Student: The target is the Phage-Barnase-EndoU-ColicinE5/D-RelE like nuclease 2 domain-containing protein from Cyanophyceae.

Target sequence: MTTAATFYCPHLNANITLSRSRAQHIIEQHPHTWPDFRTEIAATLANPDRIFPSKSDPEAQQFVKWFNTIRTGRYMIVIVVSQNDLDRHWIITAYTMRKLPKHKQYRT

Starting nanobody sequence: EVQLVESGGGLVQAGGSLRLSCVASGITISGRTMAWYRQPPGNERDWVATIGGSRTSYADSVKGRFTVSRDNAKNTLYLQMNSLEPEDTATYYCWDQRKQIWGQGTLVTVSS

Backbone model:
């Protein structure tokens, strides 16, 4: 098991894992997000502003929080997948956006 | 097997209050992490509030106006909604985190 980080999430009453492979995915696909915004990712999972269940992936949820400090103001989006029968949860990706789209489809 | 049934929705004027109920069967809600979500017309479900053990948490848009609670003896989750605004108009859903089960929803309409 290769874990890059672990985050507590009160909404799931569980720890959420970021694997090293998923961390590398974020580095490659969403520049300047990991590890730069590790603290913001943690805050988003601990005290989100909004949470959207995914219509297209019933095991996934989008955790959302606004940060004035990210490039003069952006949302942090953290996508978490859960195997609730095993109480296992992990981040599949994270990124920032200036605006939330009307349809909350997440990027991978 | 597991069912969550919401009730208490209806039409209310802005500034008013409502209490929603979610009666659970097939699970014992004591100590479980459960939540309320809402789906405004034409929009996606959006998180409202969570209760887990002794902790509660709320979406920014409802903090200070809404309170989630439960009555373990009645196996019922509540959402007390005060100072209602037209943007609170939505179908409200009860959710159980462990089973990932949703209720059928109860409609709240807030008129101006």
């Amino acid at each position: 098991m290769t874990t890059a980080a672990t985050f507590y999430c009160p909404h799931l009453n569980a720890n959420i894992t970021l694997s090293r492979s998923r961390a590398q995915h974020i580095i490659e696909q969403h520049p300047h997000t990991w590890p730069d915004f590790r603290t913001e990712i943690a805050a988003t999972l601990a005290n989100p502003d909004r949470i959207f269940p995914s219509k297209s992936d019933p095991e996934a949820q989008q955790f959302v929080k606004w940060f004035n400090t990210i490039r003069t103001g952006r949302y942090m989006i953290v996508i978490v997948v859960s195997q609730n029968d095993l109480d296992r949860h992990w981040i599949i990706t994270a990124y920032t956006m200036r605006k939330l789209p009307k349809h909350k489809q997440y990027r991978t | 097997e597991v069912q969550l049934v919401e009730s208490g929705g209806g039409l209310v004027q802005a500034g008013g209050s409502l209490r929603l109920s979610c009666v659970a069967s097939g699970i014992t809600i004591s100590g479980r992490t459960m939540a309320w979500y809402r789906q405004p017309p034409g929009n996606e479900r959006d998180w409202v509030a969570t209760i887990g053990g002794s902790r509660t948490s709320y979406a920014d848009s409802v903090k200070g106006r809404f309170t989630v609670s439960r009555d373990n003896a009645k196996n019922t989750l509540y959402l007390q909604m005060n100072s209602l605004e037209p943007e609170d108009t939505a179908t409200y859903y009860c959710w159980d985190q462990r089973k990932q089960i949703w209720g059928q929803g109860t409609l709240v309409t807030v008129s101006s």

Every binding outcome here is computed from predicted structures, and nothing is measured.

What is your verdict on the binder mutation Q97R: a help, a hindrance, or neither?

Tutor: A large hindrance to predicted binding. Q97, in the binder's CDR3, rests against target L12 and hydrogen-bonds to target N84. Arginine keeps those partners, adding hydrogen bonds to the target's L12 backbone and H89 and a salt bridge to its D87. Binder Q100 loses its hydrogen bond to target N84, but the contacts do not explain so large a drop.

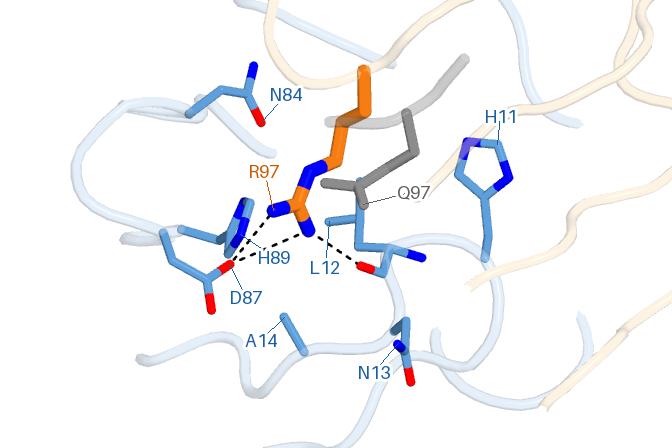
Binder mutation Q97R, with the old side chain in gray, the new in orange, and target residues including L12, N84, D87 and H89 in blue. Throughout, dashed lines are the polar contacts of just the one model drawn; some don't hold up in repeat predictions, and the text doesn't count them.

Student: What would you expect from Q100H?

Tutor: Expect roughly unchanged binding. This CDR3 glutamine both touches and hydrogen-bonds to target N84. Histidine stays in contact without the bond, which suggests that the bond alone contributes little. The working design keeps Q100.

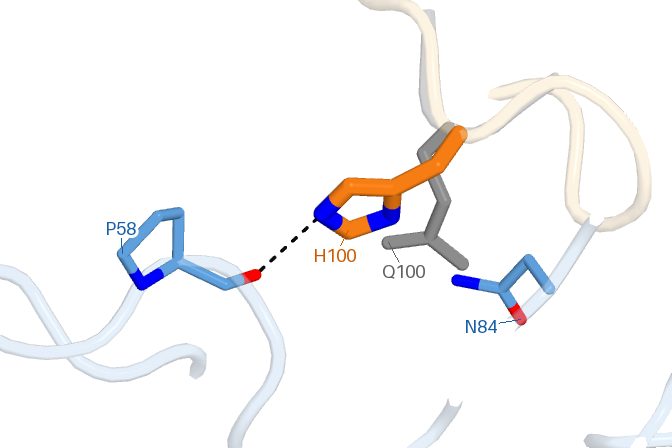
Binder mutation Q100H with target P58 and N84.

Student: Does Q97F leave binding better or worse than in the working design?

Tutor: Far worse, by prediction. Glutamine's contacts with target L12 and N84 give way to a complex that cannot be modelled reliably. A rigid ring with no hydrogen-bonding groups may be a poor match for this partly polar site.

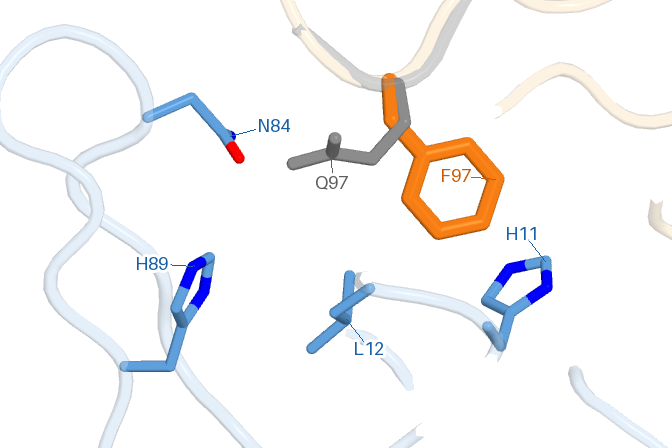
Binder mutation Q97F laid onto the earlier design's pose, with target H11, L12, N84 and H89.

Student: Is T50L a help, a hindrance, or neither?

Tutor: A major hindrance in the prediction. T50, in the binder's CDR2, hydrogen-bonds to target H11. With leucine, the binder has no dependable placement, plausibly because the hydroxyl is gone and a larger side chain needs room.

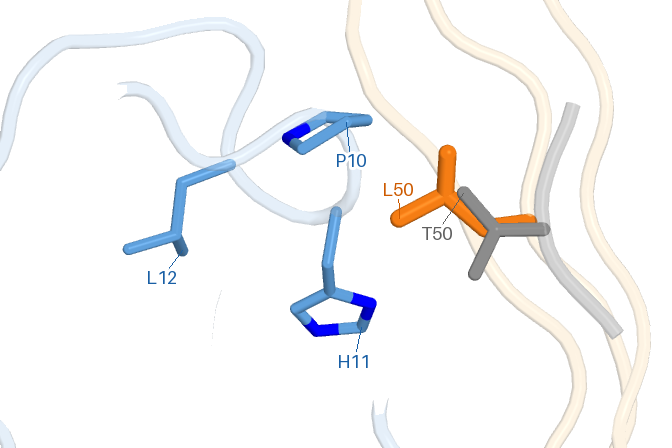
Binder mutation T50L with target P10, H11 and L12.

Student: What should I expect if Q97D is applied?

Tutor: Expect much weaker binding. Where glutamine reaches target L12 and N84, aspartate leaves the binding arrangement uncertain. It is shorter and would bring negative charge toward target D87, either of which could hurt.

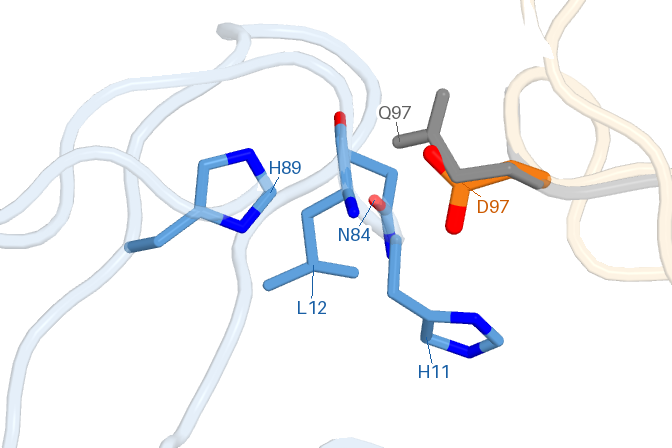
Binder mutation Q97D overlaid on the earlier design's pose, with target H11, L12, N84 and H89.

Student: Tell me whether Y58M makes binding better or worse.

Tutor: Neither; predicted binding is about equal. The CDR2 tyrosine only grazes target P48, and methionine finds no lasting partner, so there seems to be little to lose. The working design keeps Y58.

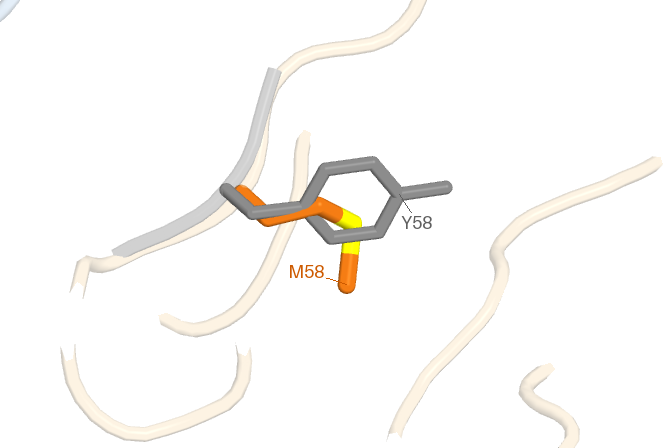
Binder mutation Y58M, with no target residue close enough to draw.

Student: What is your verdict on G31T?

Tutor: Neither help nor hindrance, as modelled. This CDR1 position makes no consistent target contact as glycine or threonine, so the added hydroxyl apparently goes unused at the interface. The mutation is not kept.

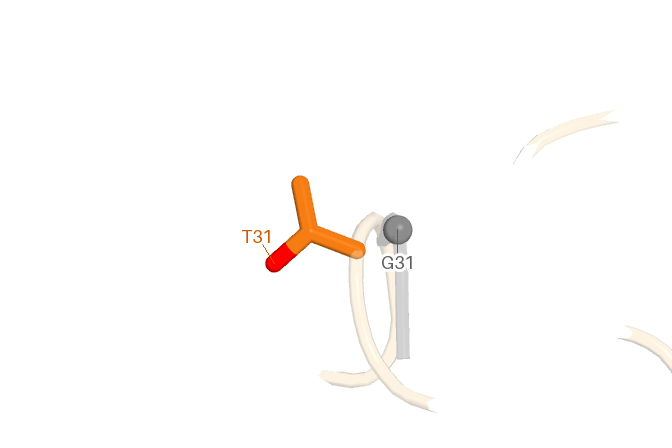
Binder mutation G31T, with no target residue near enough to show.

Student: What would you expect with T50E?

Tutor: Expect far weaker binding. Threonine's hydrogen bond to target H11 is exchanged for an unresolved interface. Glutamate can accept hydrogen bonds, but its length and charge probably do not suit this spot.

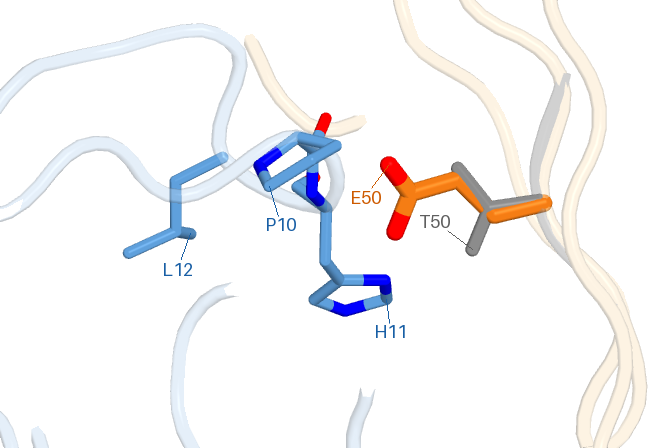
Binder mutation T50E laid onto the earlier design's pose, with target P10, H11 and L12.

Student: Is the Q97L variant better or worse than the working design?

Tutor: Worse, by prediction. Leucine still lies against target L12 and N84, and its backbone hydrogen-bonds to the latter, but its side chain cannot form such bonds. Binder W95 also loses contact with target H11, and binder Q100 its bond to target N84. Nonpolar contact alone seems a poor substitute for a polar tip.

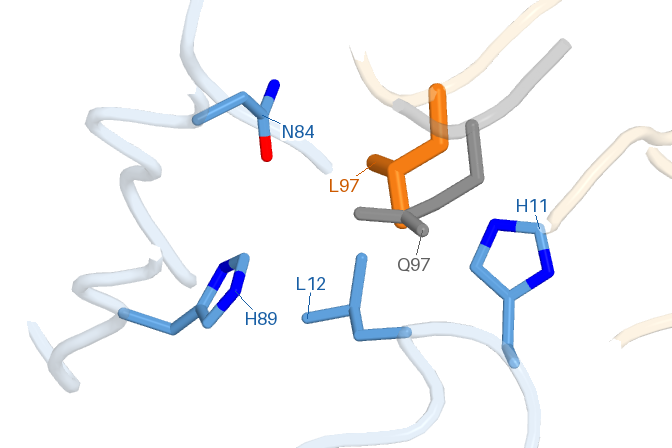
Binder mutation Q97L with target H11, L12, N84 and H89.

Student: Does A35E help, hinder, or do neither?

Tutor: It is predicted to hinder greatly. The small CDR1 alanine just brushes target H11, and glutamate yields no trustworthy arrangement of the complex. There may be too little room there for a long, charged side chain.

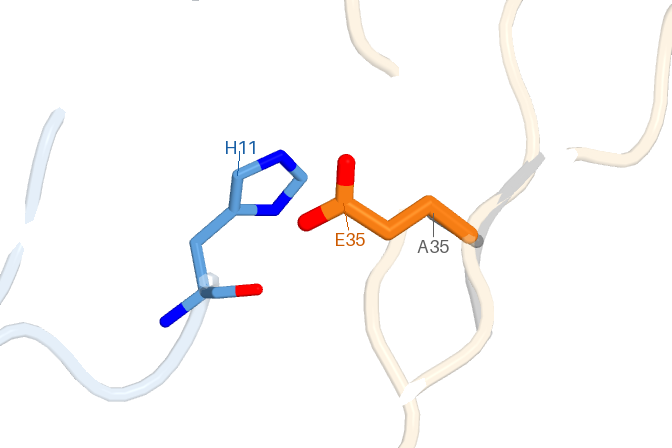
Binder mutation A35E overlaid on the earlier design's pose, with target H11.

Student: What should I expect from W95L?

Tutor: Expect about the same binding. The CDR3 tryptophan leans on target H11, whereas leucine has no regular contact, and binder Q97 and Q100 both lose their hydrogen bonds to target N84. Those interactions appear dispensable here, though W95 stays in the working design.

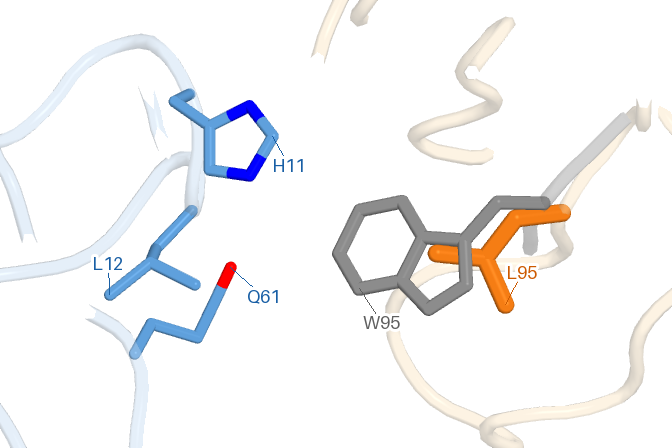
Binder mutation W95L with target H11, L12 and Q61.

Student: Tell me whether T50H leaves binding better or worse.

Tutor: Much worse, as computed. Histidine could in principle replace threonine's hydrogen bond to target H11, but no convincing binding mode emerges. Its ring is perhaps too bulky, which would fit the leucine and glutamate results.

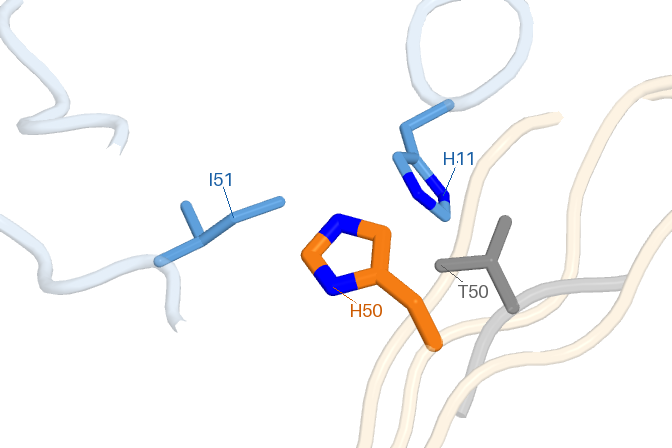
Binder mutation T50H with target H11 and I51.

Student: Would you call A59R a help or a hindrance?

Tutor: Neither, really, in the prediction. The CDR2 alanine skims target D49, while arginine sits near the like charge of target R50. Binder D46 gains a hydrogen bond to the target's I51 backbone and binder E44 meets target F52, but binder W95 and Q97 stop resting on target H11 and L12, respectively. Gains and losses may cancel, and the binder keeps A59.

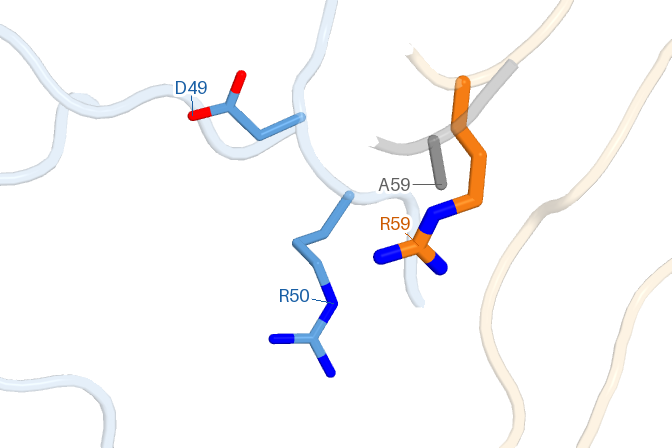
Binder mutation A59R with target D49 and R50.

Student: What would you expect if T33Y were applied?

Tutor: Expect much weaker binding. The CDR1 threonine has only glancing contact with target P10, H11 and N13. Tyrosine presses against target N13 and hydrogen-bonds to it, but binder W47 loses target P48, binder W95 loses target H11, and binder Q100 loses its bond to target N84. The large ring may win its local contact by shifting the wider interface.

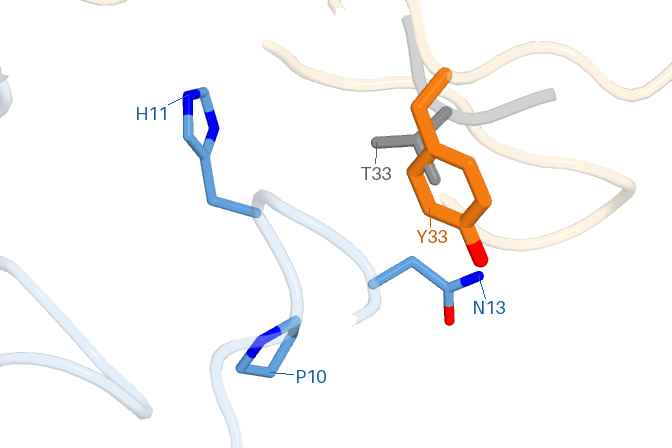
Binder mutation T33Y with target P10, H11 and N13.

Student: Does Q97K leave binding better or worse?

Tutor: Better, by prediction, and this variant becomes the working design. Lysine stays against target L12 and N84, trading glutamine's hydrogen bond to N84 for one to the L12 backbone and a salt bridge with target D87. Binder W95 loses its contact with target H11. A slim, flexible chain with a positive tip seems to suit the site. Arginine reaches D87 too and fares badly, so charge cannot be the whole explanation; the shape of the tip may matter.

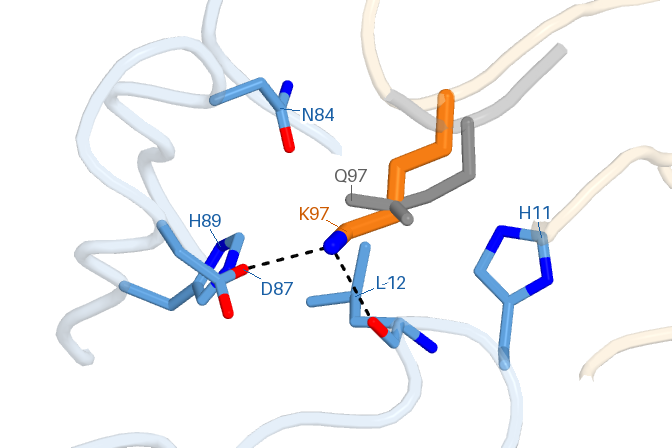
Binder mutation Q97K with target H11, L12, N84, D87 and H89.

Student: With K97 in the binder, what is your verdict on T50P?

Tutor: A severe hindrance to modelled binding. In the working design, threonine both nestles against target H11 and hydrogen-bonds to it. Proline leaves the binder's placement in doubt. Though compact, it has no hydroxyl and may distort the backbone.

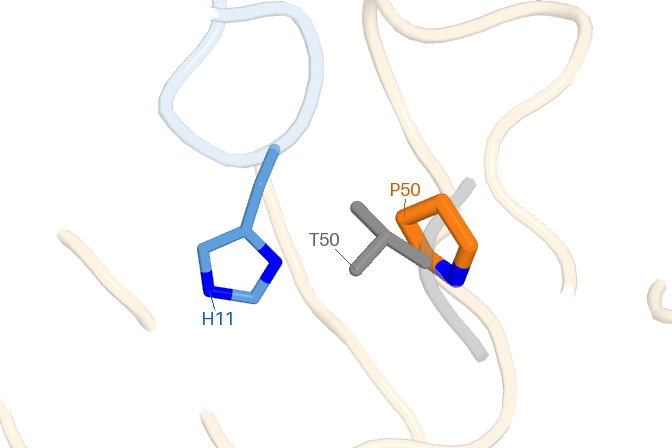
Binder mutation T50P with target H11.

Student: What should I expect from T50S?

Tutor: Expect roughly unchanged binding. Serine preserves both the contact and the hydrogen bond with target H11. Elsewhere, binder T33 meets target L12 and binder K63 bonds to target N47, while binder E44 loses target K55. Taken with the other substitutions, this suggests that the position needs a small side chain with a hydroxyl. The working design keeps T50.

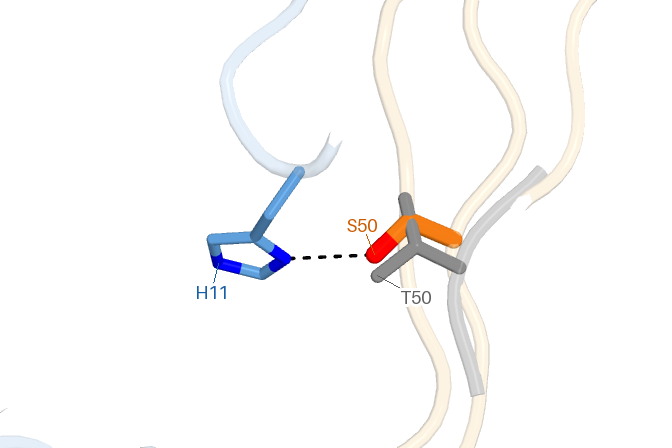
Binder mutation T50S with target H11.

Student: Is T50K better or worse than the working design?

Tutor: Far worse, as predicted. Threonine's close fit with target H11 is replaced by a complex with no well-defined geometry. Since lysine and glutamate both fail, excess length or the missing hydroxyl is a likelier cause than the sign of the charge.

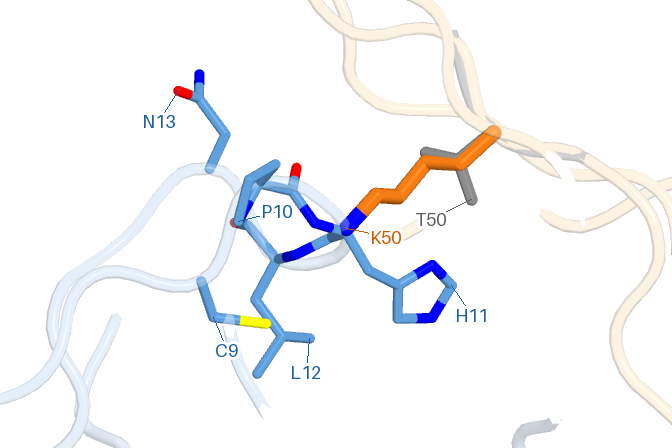
Binder mutation T50K laid onto the earlier design's pose, with target residues C9 through N13.

Student: Is G52S a help, a hindrance, or neither?

Tutor: A help to predicted binding, and it joins the working design. The CDR2 glycine has no persistent target contact, whereas serine hydrogen-bonds to target N13. The binder's T33Y mutation reaches that same residue with a poor outcome, so serine may succeed by supplying the bond with little added bulk.

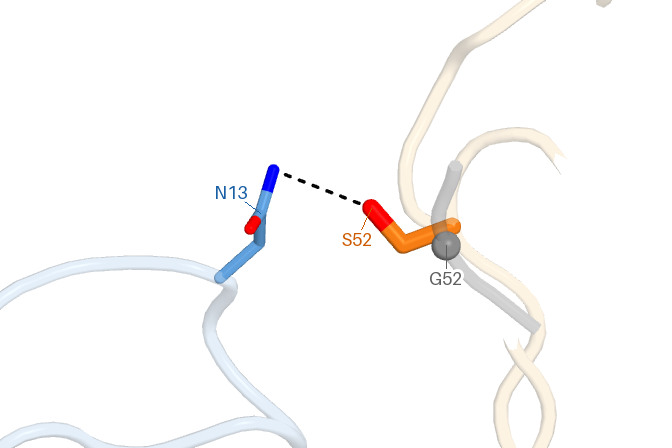
Binder mutation G52S with target N13.

Student: Which design comes out best overall?

Tutor: The one carrying Q97K+G52S. Its predicted binding is far better than the starting design's, and its interface is modelled with confidence.

Final sequence: EVQLVESGGGLVQAGGSLRLSCVASGITISGRTMAWYRQPPGNERDWVATISGSRTSYADSVKGRFTVSRDNAKNTLYLQMNSLEPEDTATYYCWDKRKQIWGQGTLVTVSS

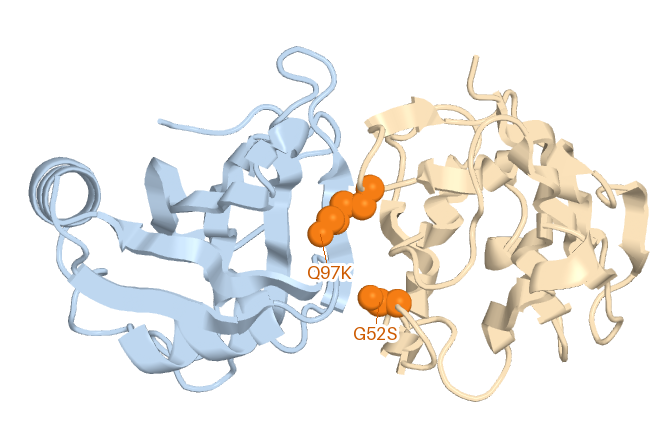
The whole final complex, with the target in pale blue, the binder in pale orange, and the Q97K+G52S side chains as orange spheres.

Student: So what does this target want from a binder?

Tutor: The predictions favor a close fit around target H11, which binder Y37, W47 and T50 all touch and hydrogen-bond to. The framework supplies much of the remaining interface, although no variant tests it. Binder W47 pairs backbone to backbone with target I51, binder D46 forms a salt bridge with target R50, and binder Y37, R45 and W102 gather around target P53.

In the binder's CDR2, they favor threonine or serine at 50, and serine at 52 to reach target N13; binder R55 also bonds to target N13 and Y8 in the final design. At binder position 97 they favor lysine, lying along target L12 and reaching target D87. The substitutions tried at binder positions 31, 58, 59, 95 and 100 make little difference.

They disfavor bulky or charged residues and proline at binder position 50, glutamate at 35, tyrosine at 33, and aspartate, phenylalanine, leucine or even arginine at 97. As Q97R and T33Y show, a new contact does not by itself mean stronger predicted binding.